Engineer: The target is a DUF2769 domain-containing protein from Methanobacterium: MDKFEEALENVNSMAADERDKAIQNYKDSCICHTCASYTECSKDANEKLFCVTGKSNNCITELKGCECPACPLARSLDVGIVHNAYCLNGSEMEQR

The starting binder is an antibody Fv: VH: QVQLVQSGAEVKKPGASVKVSCKASGYTFTDYQMNWMRQAPGQGLEWMGWIFSVSGTTTYADKFQGRVTFTLDTSISTAYMELSRLRSDDTAVYYCARGDHRLGLALDYWGQGTLVTVSS VL: DVVMTQSPLSLPVTLGQPASISCRSSQSLVPRQGKTFLHWYLQKPGQSPQLLIYLASNRFSGVPDRFSGSGSGTDFTLKISRVEAEDVGVYYCMQTFGTPPTFGQGTKLEIK

A model of the two together, with the target as the first chain:
């Protein structure tokens, strides 16, 4: 099991309140909002952490650039290089 | 001005441990990653590992796995590297360097280096 | 691990002449969506390394324009258009595409 899978398992094993806080902490560390592909629609919906959550819910429909390969959060979990553009292509697990 | 200041030189015996500090200033410590490298006398640079302050996640180079531990104290903007079970071939200058995601994780600022000498 | 191979390992150069250093990676350093994760450093005698070039071709702040980087995929070059005395030292390429990041062996530039 790799670092990304371990992080997911850890979060999923938490009680609901702890899990929601952990997910929000990851979203707060996310740099997706700096990406050229990110939209006001995404911002208003608090869409972030696409590497975990998967495709944008119709807020991001075209790729105008991708920051995933240099994202501190993604790289700390050993993802973002082989799979990326998560906002359009799906989560890391979906792309595997 | 970005600055990384490391703790002073150390002389150790084989079997001991050493802990090197790297105090950061001039930037938001938690926005970046810290890397540790070493350089044996007359040799090239060797990456030891990195720690991402955003998650606390560490990665160690295989040859140091089990002997090295990286930690952070974000309240004083300081990173630490501890190397245990020292051997004479651990004699080297140890460097911390900041990784910058905007630069593709290039190491944009380096500490001055800490000489660790391991001798019997 | 991605292996970085530099050549030459020793580079004597006459002052004012150009110099060229090669770096080859064992696999492509370009992610599907992204830039080239190759960087160059200079370690002057008795000093810490300093960043020269990031993402293959971008000069870091304060680096003179006589330094340039080029290449893509697996083959990279650092060029110095006119070598000055202050350019003496060891040059390293480094990749951050893979985990772990890795360095080349170093190229020692010296004035002959």

Where do they meet?

Analyst: All structures and binding outcomes here are computed predictions, not measurements. Numbering is sequential along each chain; H: and L: mark the binder's heavy and light chains, and unprefixed residues are the target's.

The site centres on a helical stretch from P69 to L77. H:F52 and H:H101 rest against P72, while L:P31 and L:F37 cover P69. R75 lies against H:L105 and hydrogen-bonds to the CDR-L3 backbone.

Engineer: Tighter or looser binding after H:F52Y, H:H101I and L:Q33T?

Analyst: Far looser, by prediction. Originally, H:F52 contacts P72 and S76, H:H101 contacts I31 and P72, and L:Q33 meets L63. The candidate cannot be placed reliably, so contacts don't explain the loss. The start remains the reference.

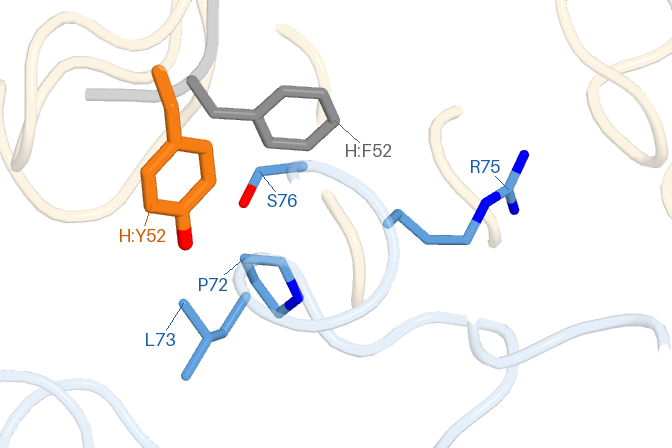
H:F52Y overlaid on the earlier pose near P72, L73, R75 and S76, with the old side chain gray, the new orange and target residues blue. In every panel, a dashed line is a polar contact in that particular model; a bond that most other predictions lack is treated as absent in the text.

Engineer: What happens to binding with H:S55V?

Analyst: It is predicted to improve greatly. This CDR-H2 position trades a hydrogen bond to S76 for packing against Y26 and L77, suggesting that the patch suits a nonpolar side chain. This candidate becomes the reference.

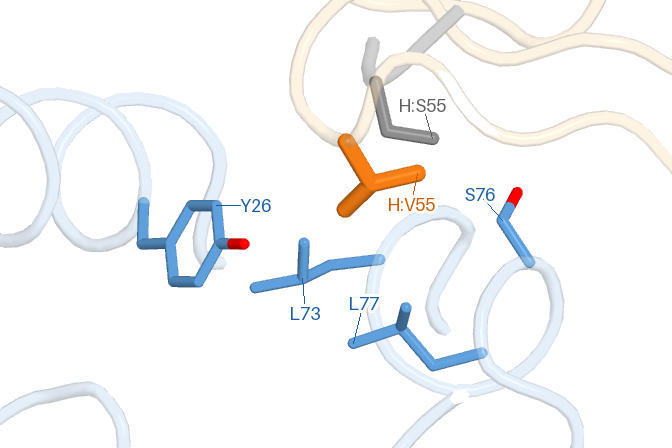
H:S55V beside Y26, L73, S76 and L77.

Engineer: Would H:D31V with H:W50R be worth keeping?

Analyst: No, predicted binding declines steeply. In the reference, H:D31 only grazes P72, while H:W50 lies against R75. Another arginine there could repel R75, but no dependable pose supports that inference.

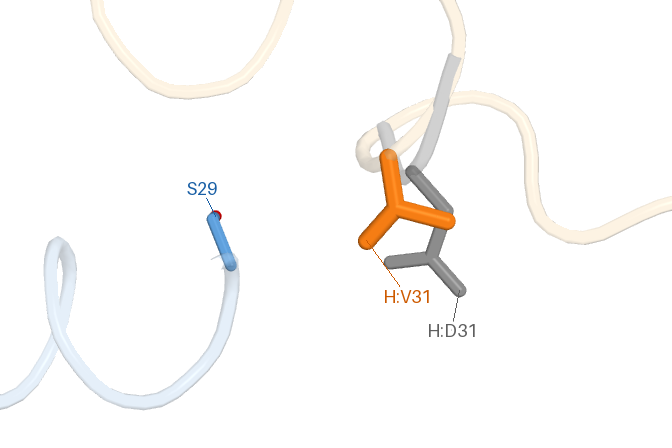
H:D31V overlaid on the earlier pose near S29.

Engineer: How do H:T58I, H:L105W and L:R32Q alter recognition?

Analyst: Modelled recognition worsens sharply. Beforehand, the H:T58 backbone bonds to K3, H:L105 fits against A70 and R75, and L:R32 skims N84 and N89. Tryptophan may overfill the leucine's space, though the new arrangement is uncertain.

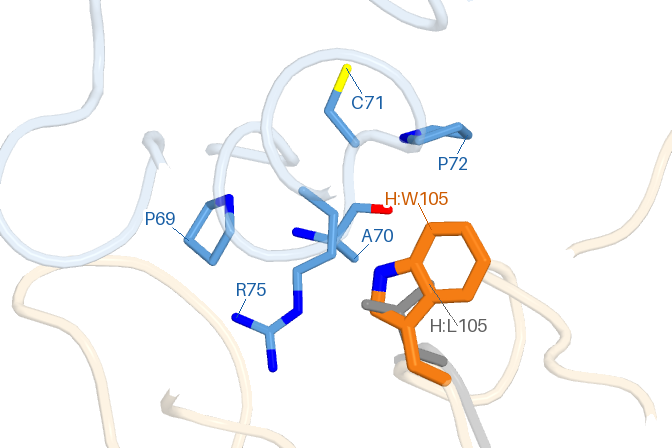
H:L105W among P69, A70, P72 and R75.

Engineer: Summarise the consequence of H:G104K with L:F37D.

Analyst: Greatly reduced predicted binding, with no trustworthy pose. H:G104 originally brushes A70, and L:F37 covers P69 and A70. Both mutations bring charge to a nonpolar patch, which plausibly makes burial costly.

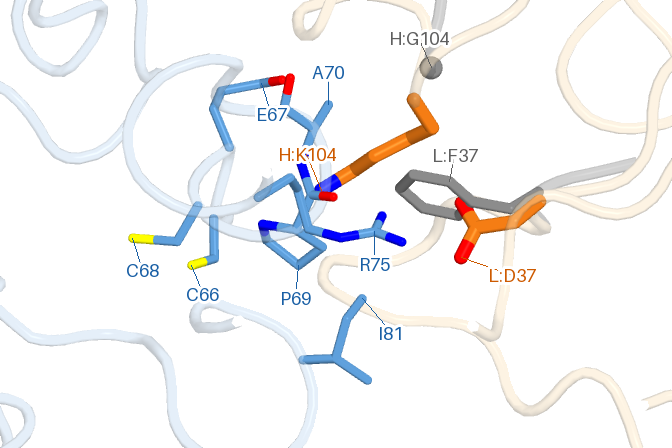
L:F37D and H:G104K overlaid on the earlier pose near E67, P69, A70 and R75.

Engineer: Does the antibody bind better with H:W50S and L:T99S?

Analyst: No, it is predicted to bind worse. H:S50 loses tryptophan's packing on R75, and L:S99 hydrogen-bonds to D78 instead of R75. H:Q33 also releases P72 and S76, and H:V54 leaves Y26, so the disturbance seems to spread.

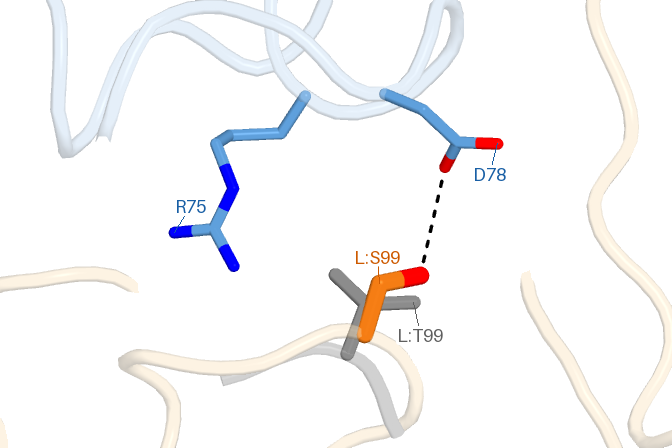
L:T99S with R75 and D78.

Engineer: Tighter or looser after H:T57W, H:L105D and L:F37V?

Analyst: Much looser, as modelled. H:T57 previously just reaches S76 and L77, while H:L105 covers A70 and R75, and L:F37 covers P69 and A70. Losing that nonpolar cover may matter, but the candidate's contacts are unresolved.

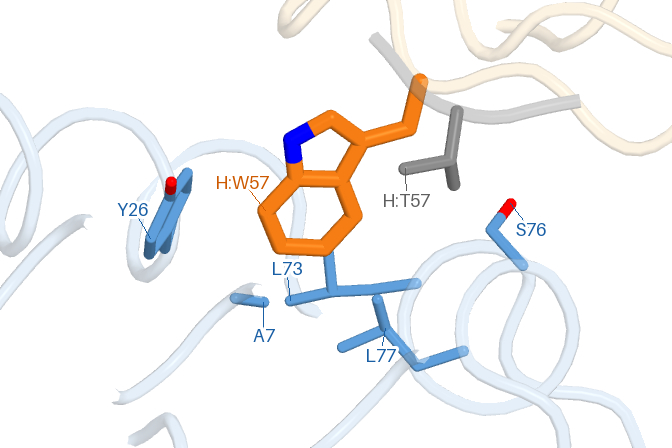
H:T57W near Y26, L73, S76 and L77.

Engineer: What happens when the binder carries H:F52Y, H:L105G and L:F97I?

Analyst: Binding is expected to deteriorate. H:Y52 keeps phenylalanine's partners, and L:I97 retains both the backbone bond to R75 and packing on I81. Glycine gives up leucine's contact with A70 and R75, the likeliest cause, though it isn't isolated.

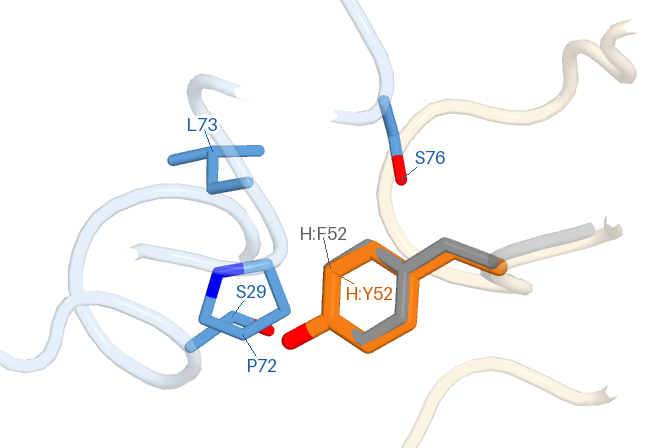
H:F52Y with S29, P72, L73 and S76.

Engineer: Would H:Q33F with H:V55S be worth adopting?

Analyst: No, computed binding declines. H:F33 touches P72, R75 and S76 but lacks glutamine's hydrogen bond to S76. H:S55 abandons Y26 and L77, and H:V54 loses Y26, although H:T57 gains S76. Reversing the earlier valine mutation probably contributes.

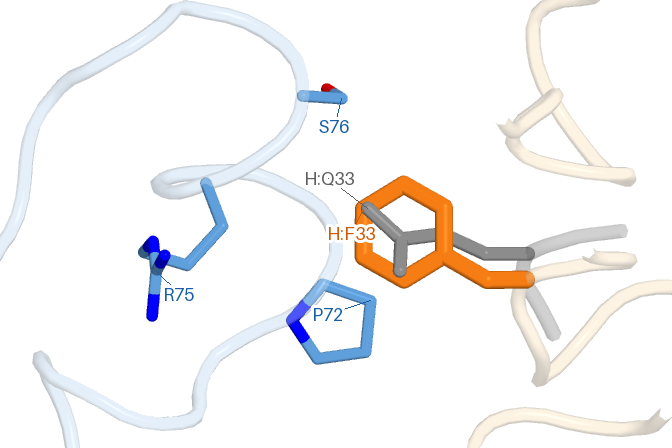
H:Q33F beside P72, R75 and S76.

Engineer: How do H:F52W, H:V54L and L:F97L change recognition?

Analyst: It worsens in the prediction. H:W52 loses S76, and H:L54 leaves Y26 and S29, merely brushing N25. L:L97 preserves its position's contacts. H:Q33 also loses P72 and S76, and H:V55 loses L77, so the extra bulk may displace CDR-H2.

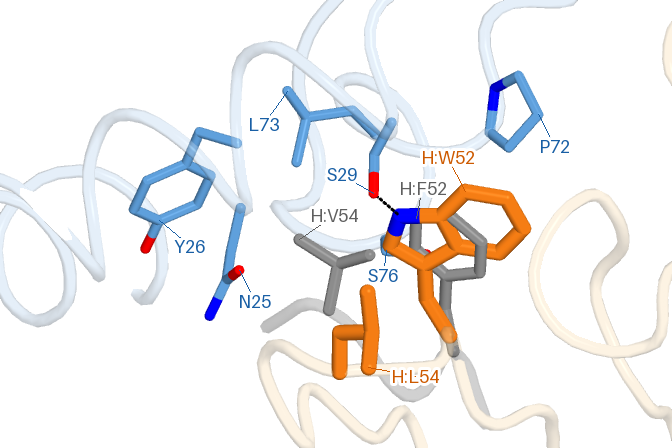
H:F52W and H:V54L near N25, Y26, S29, P72 and S76.

Engineer: Summarise the effect of H:F52R with L:P31D.

Analyst: Much weaker predicted binding. The reference has H:F52 against S29, P72, L73 and S76, and L:P31 against P69. Charges probably suit these largely nonpolar surfaces poorly, but no reliable pose emerges.

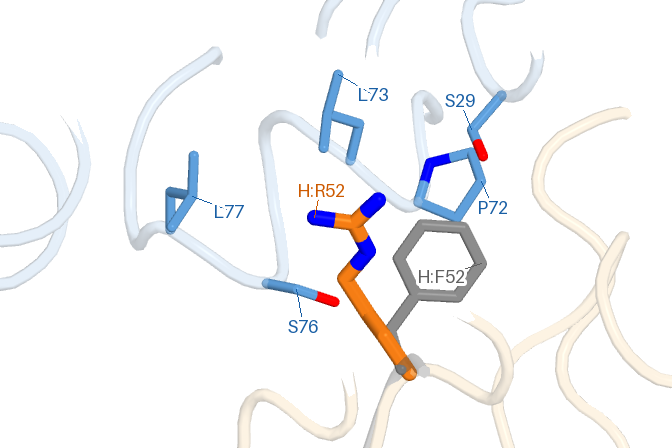
H:F52R overlaid on the earlier pose near S29, P72, L73 and S76.

Engineer: Is binding better with H:Q33M, H:F52Y and L:P31V?

Analyst: Yes, it is predicted to be better. In CDR-H1, methionine keeps P72 and exchanges the S76 hydrogen bond for packing on R75 and S76. H:Y52 retains P72 and L73, loses S76 and hydrogen-bonds to the S29 backbone. L:V31 still covers P69, while H:V55 loses L77.

Flexible methionine and tyrosine's hydroxyl may both help, but tyrosine also appears in poorer candidates, so no mutation earns sole credit. All three enter the reference.

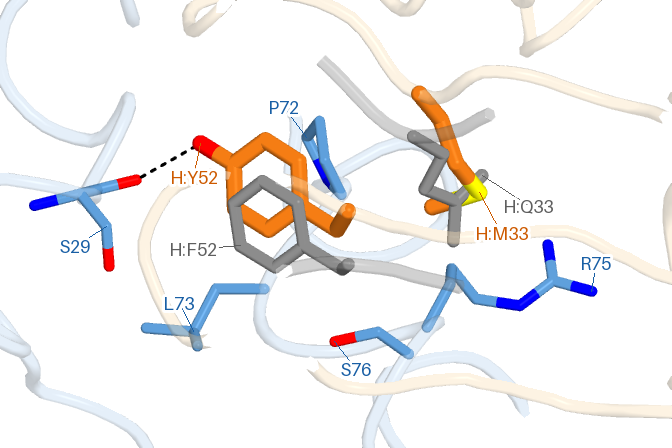
H:F52Y and H:Q33M with S29, P72, L73, R75 and S76.

Engineer: Tighter or looser after H:Y52L, L:F37I and L:F97V?

Analyst: Looser, by prediction. H:L52 contacts P72, L73 and S76 but forfeits the S29 bond. L:I37 loses A70 and scarcely reaches P69. L:V97 keeps its backbone bond to R75 but loses I81. These smaller side chains seem to lack the rings' reach.

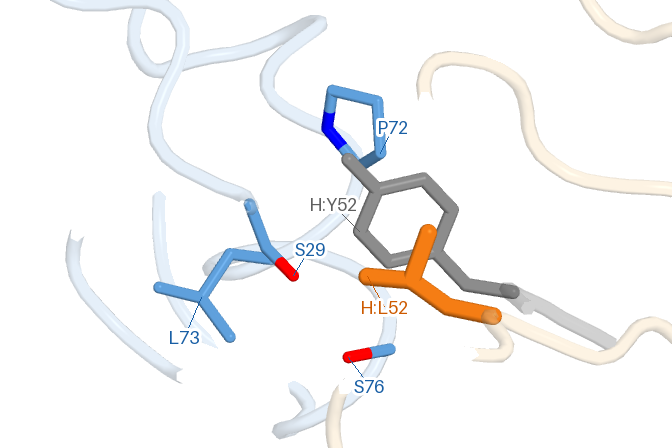
H:Y52L beside S29, P72, L73 and S76.

Engineer: What happens to binding with H:W50E and L:F97Y?

Analyst: It is expected to deteriorate. Despite its complementary charge, H:E50 only grazes R75 and S76, where tryptophan lies firmly against R75. L:G98 and L:T99 lose their hydrogen bonds to R75 too. L:Y97 keeps phenylalanine's contacts and L:V31 gains I81, making the missing tryptophan the likelier cause.

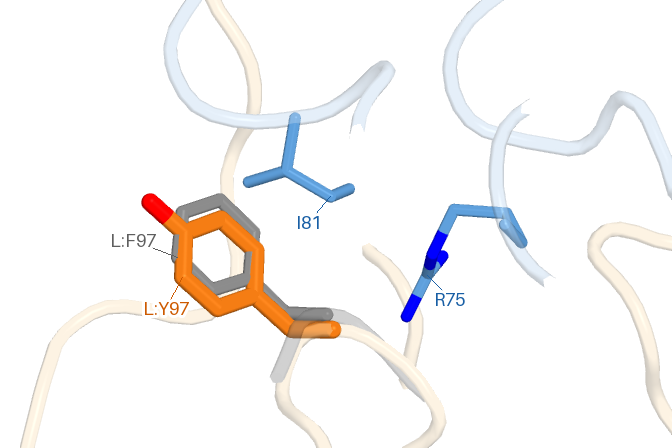
L:F97Y with R75 and I81.

Engineer: Would H:M33L, H:W50Y and L:Q33S be worth keeping?

Analyst: No, modelled binding declines. H:L33 holds P72 but loses R75 and S76. H:Y50 replaces packing on R75 with a hydrogen bond to its backbone, and L:S33 hardly reaches C66, which glutamine rests against. The new bond apparently cannot offset the lost packing.

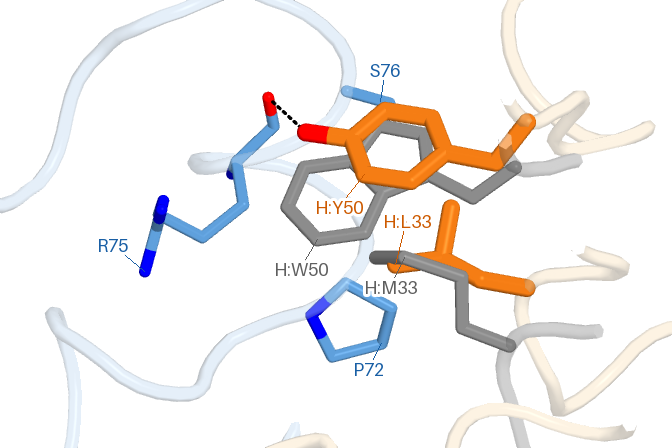
H:M33L and H:W50Y near P72, R75 and S76.

Engineer: How do H:V54G and H:T57I alter recognition?

Analyst: Predicted recognition improves. H:I57 settles against S76 and L77, which threonine only brushes. H:G54 gives up most of valine's contact with S29, and H:V55 loses Y26. Isoleucine's larger nonpolar surface may supply the gain, or glycine may let the loop adjust. Both mutations are carried forward.

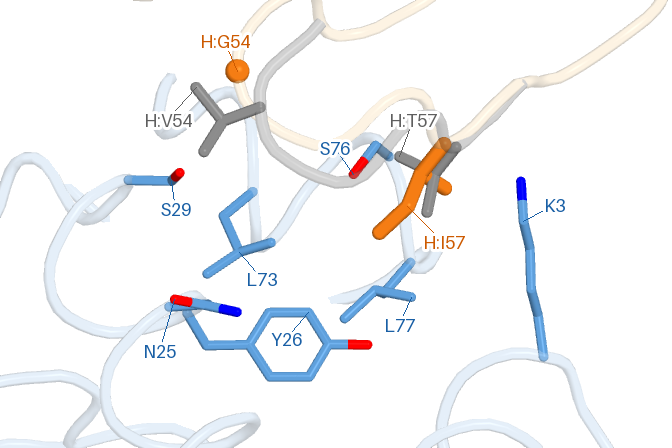
H:T57I and H:V54G near Y26, S29, S76 and L77.

Engineer: Which design is best overall?

Analyst: That last candidate, predicted to bind far better than the start. It carries H:Q33M, H:F52Y, H:V54G, H:S55V, H:T57I and L:P31V: VH: QVQLVQSGAEVKKPGASVKVSCKASGYTFTDYMMNWMRQAPGQGLEWMGWIYSGVGITTYADKFQGRVTFTLDTSISTAYMELSRLRSDDTAVYYCARGDHRLGLALDYWGQGTLVTVSS VL: DVVMTQSPLSLPVTLGQPASISCRSSQSLVVRQGKTFLHWYLQKPGQSPQLLIYLASNRFSGVPDRFSGSGSGTDFTLKISRVEAEDVGVYYCMQTFGTPPTFGQGTKLEIK

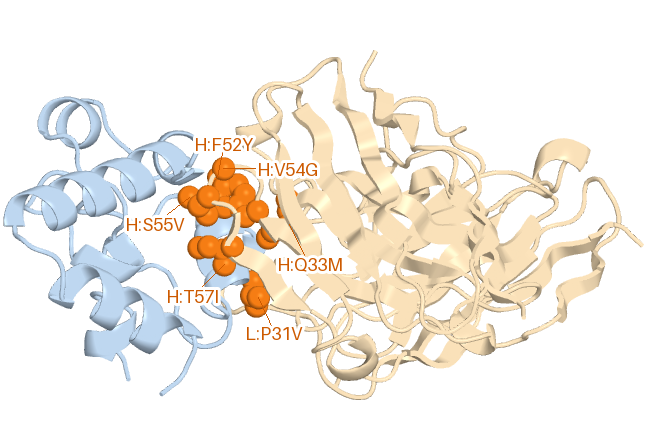
The final complex, with the target pale blue, the binder pale orange and side chains differing from the start as orange spheres.

Engineer: What does this target want from a binder?

Analyst: The predictions favor enclosing R75 with H:W50 and H:L105, supported by hydrogen bonds from L:T99 and the backbones of L:T96, L:F97 and L:G98. They favor largely nonpolar cover nearby: L:V31 and L:F37 over P69, and H:M33, H:Y52 and H:H101 around P72, with the tyrosine also bonding to S29.

In CDR-H2, they favor branched nonpolar side chains, with H:I57 against S76 and L77. H:V55 gives the only isolated gain, although its packing does not persist in the final model. Polar contacts line the rim: H:T58 and H:T59 with K3, L:Q33 with N84, and L:K35 in a salt bridge with E67.

Mostly from combined mutations, the predictions argue against charge facing P69, A70 or P72, shrinking H:W50, H:L105 or L:F37, and crowding heavy-chain positions 52 and 54 with tryptophan and leucine.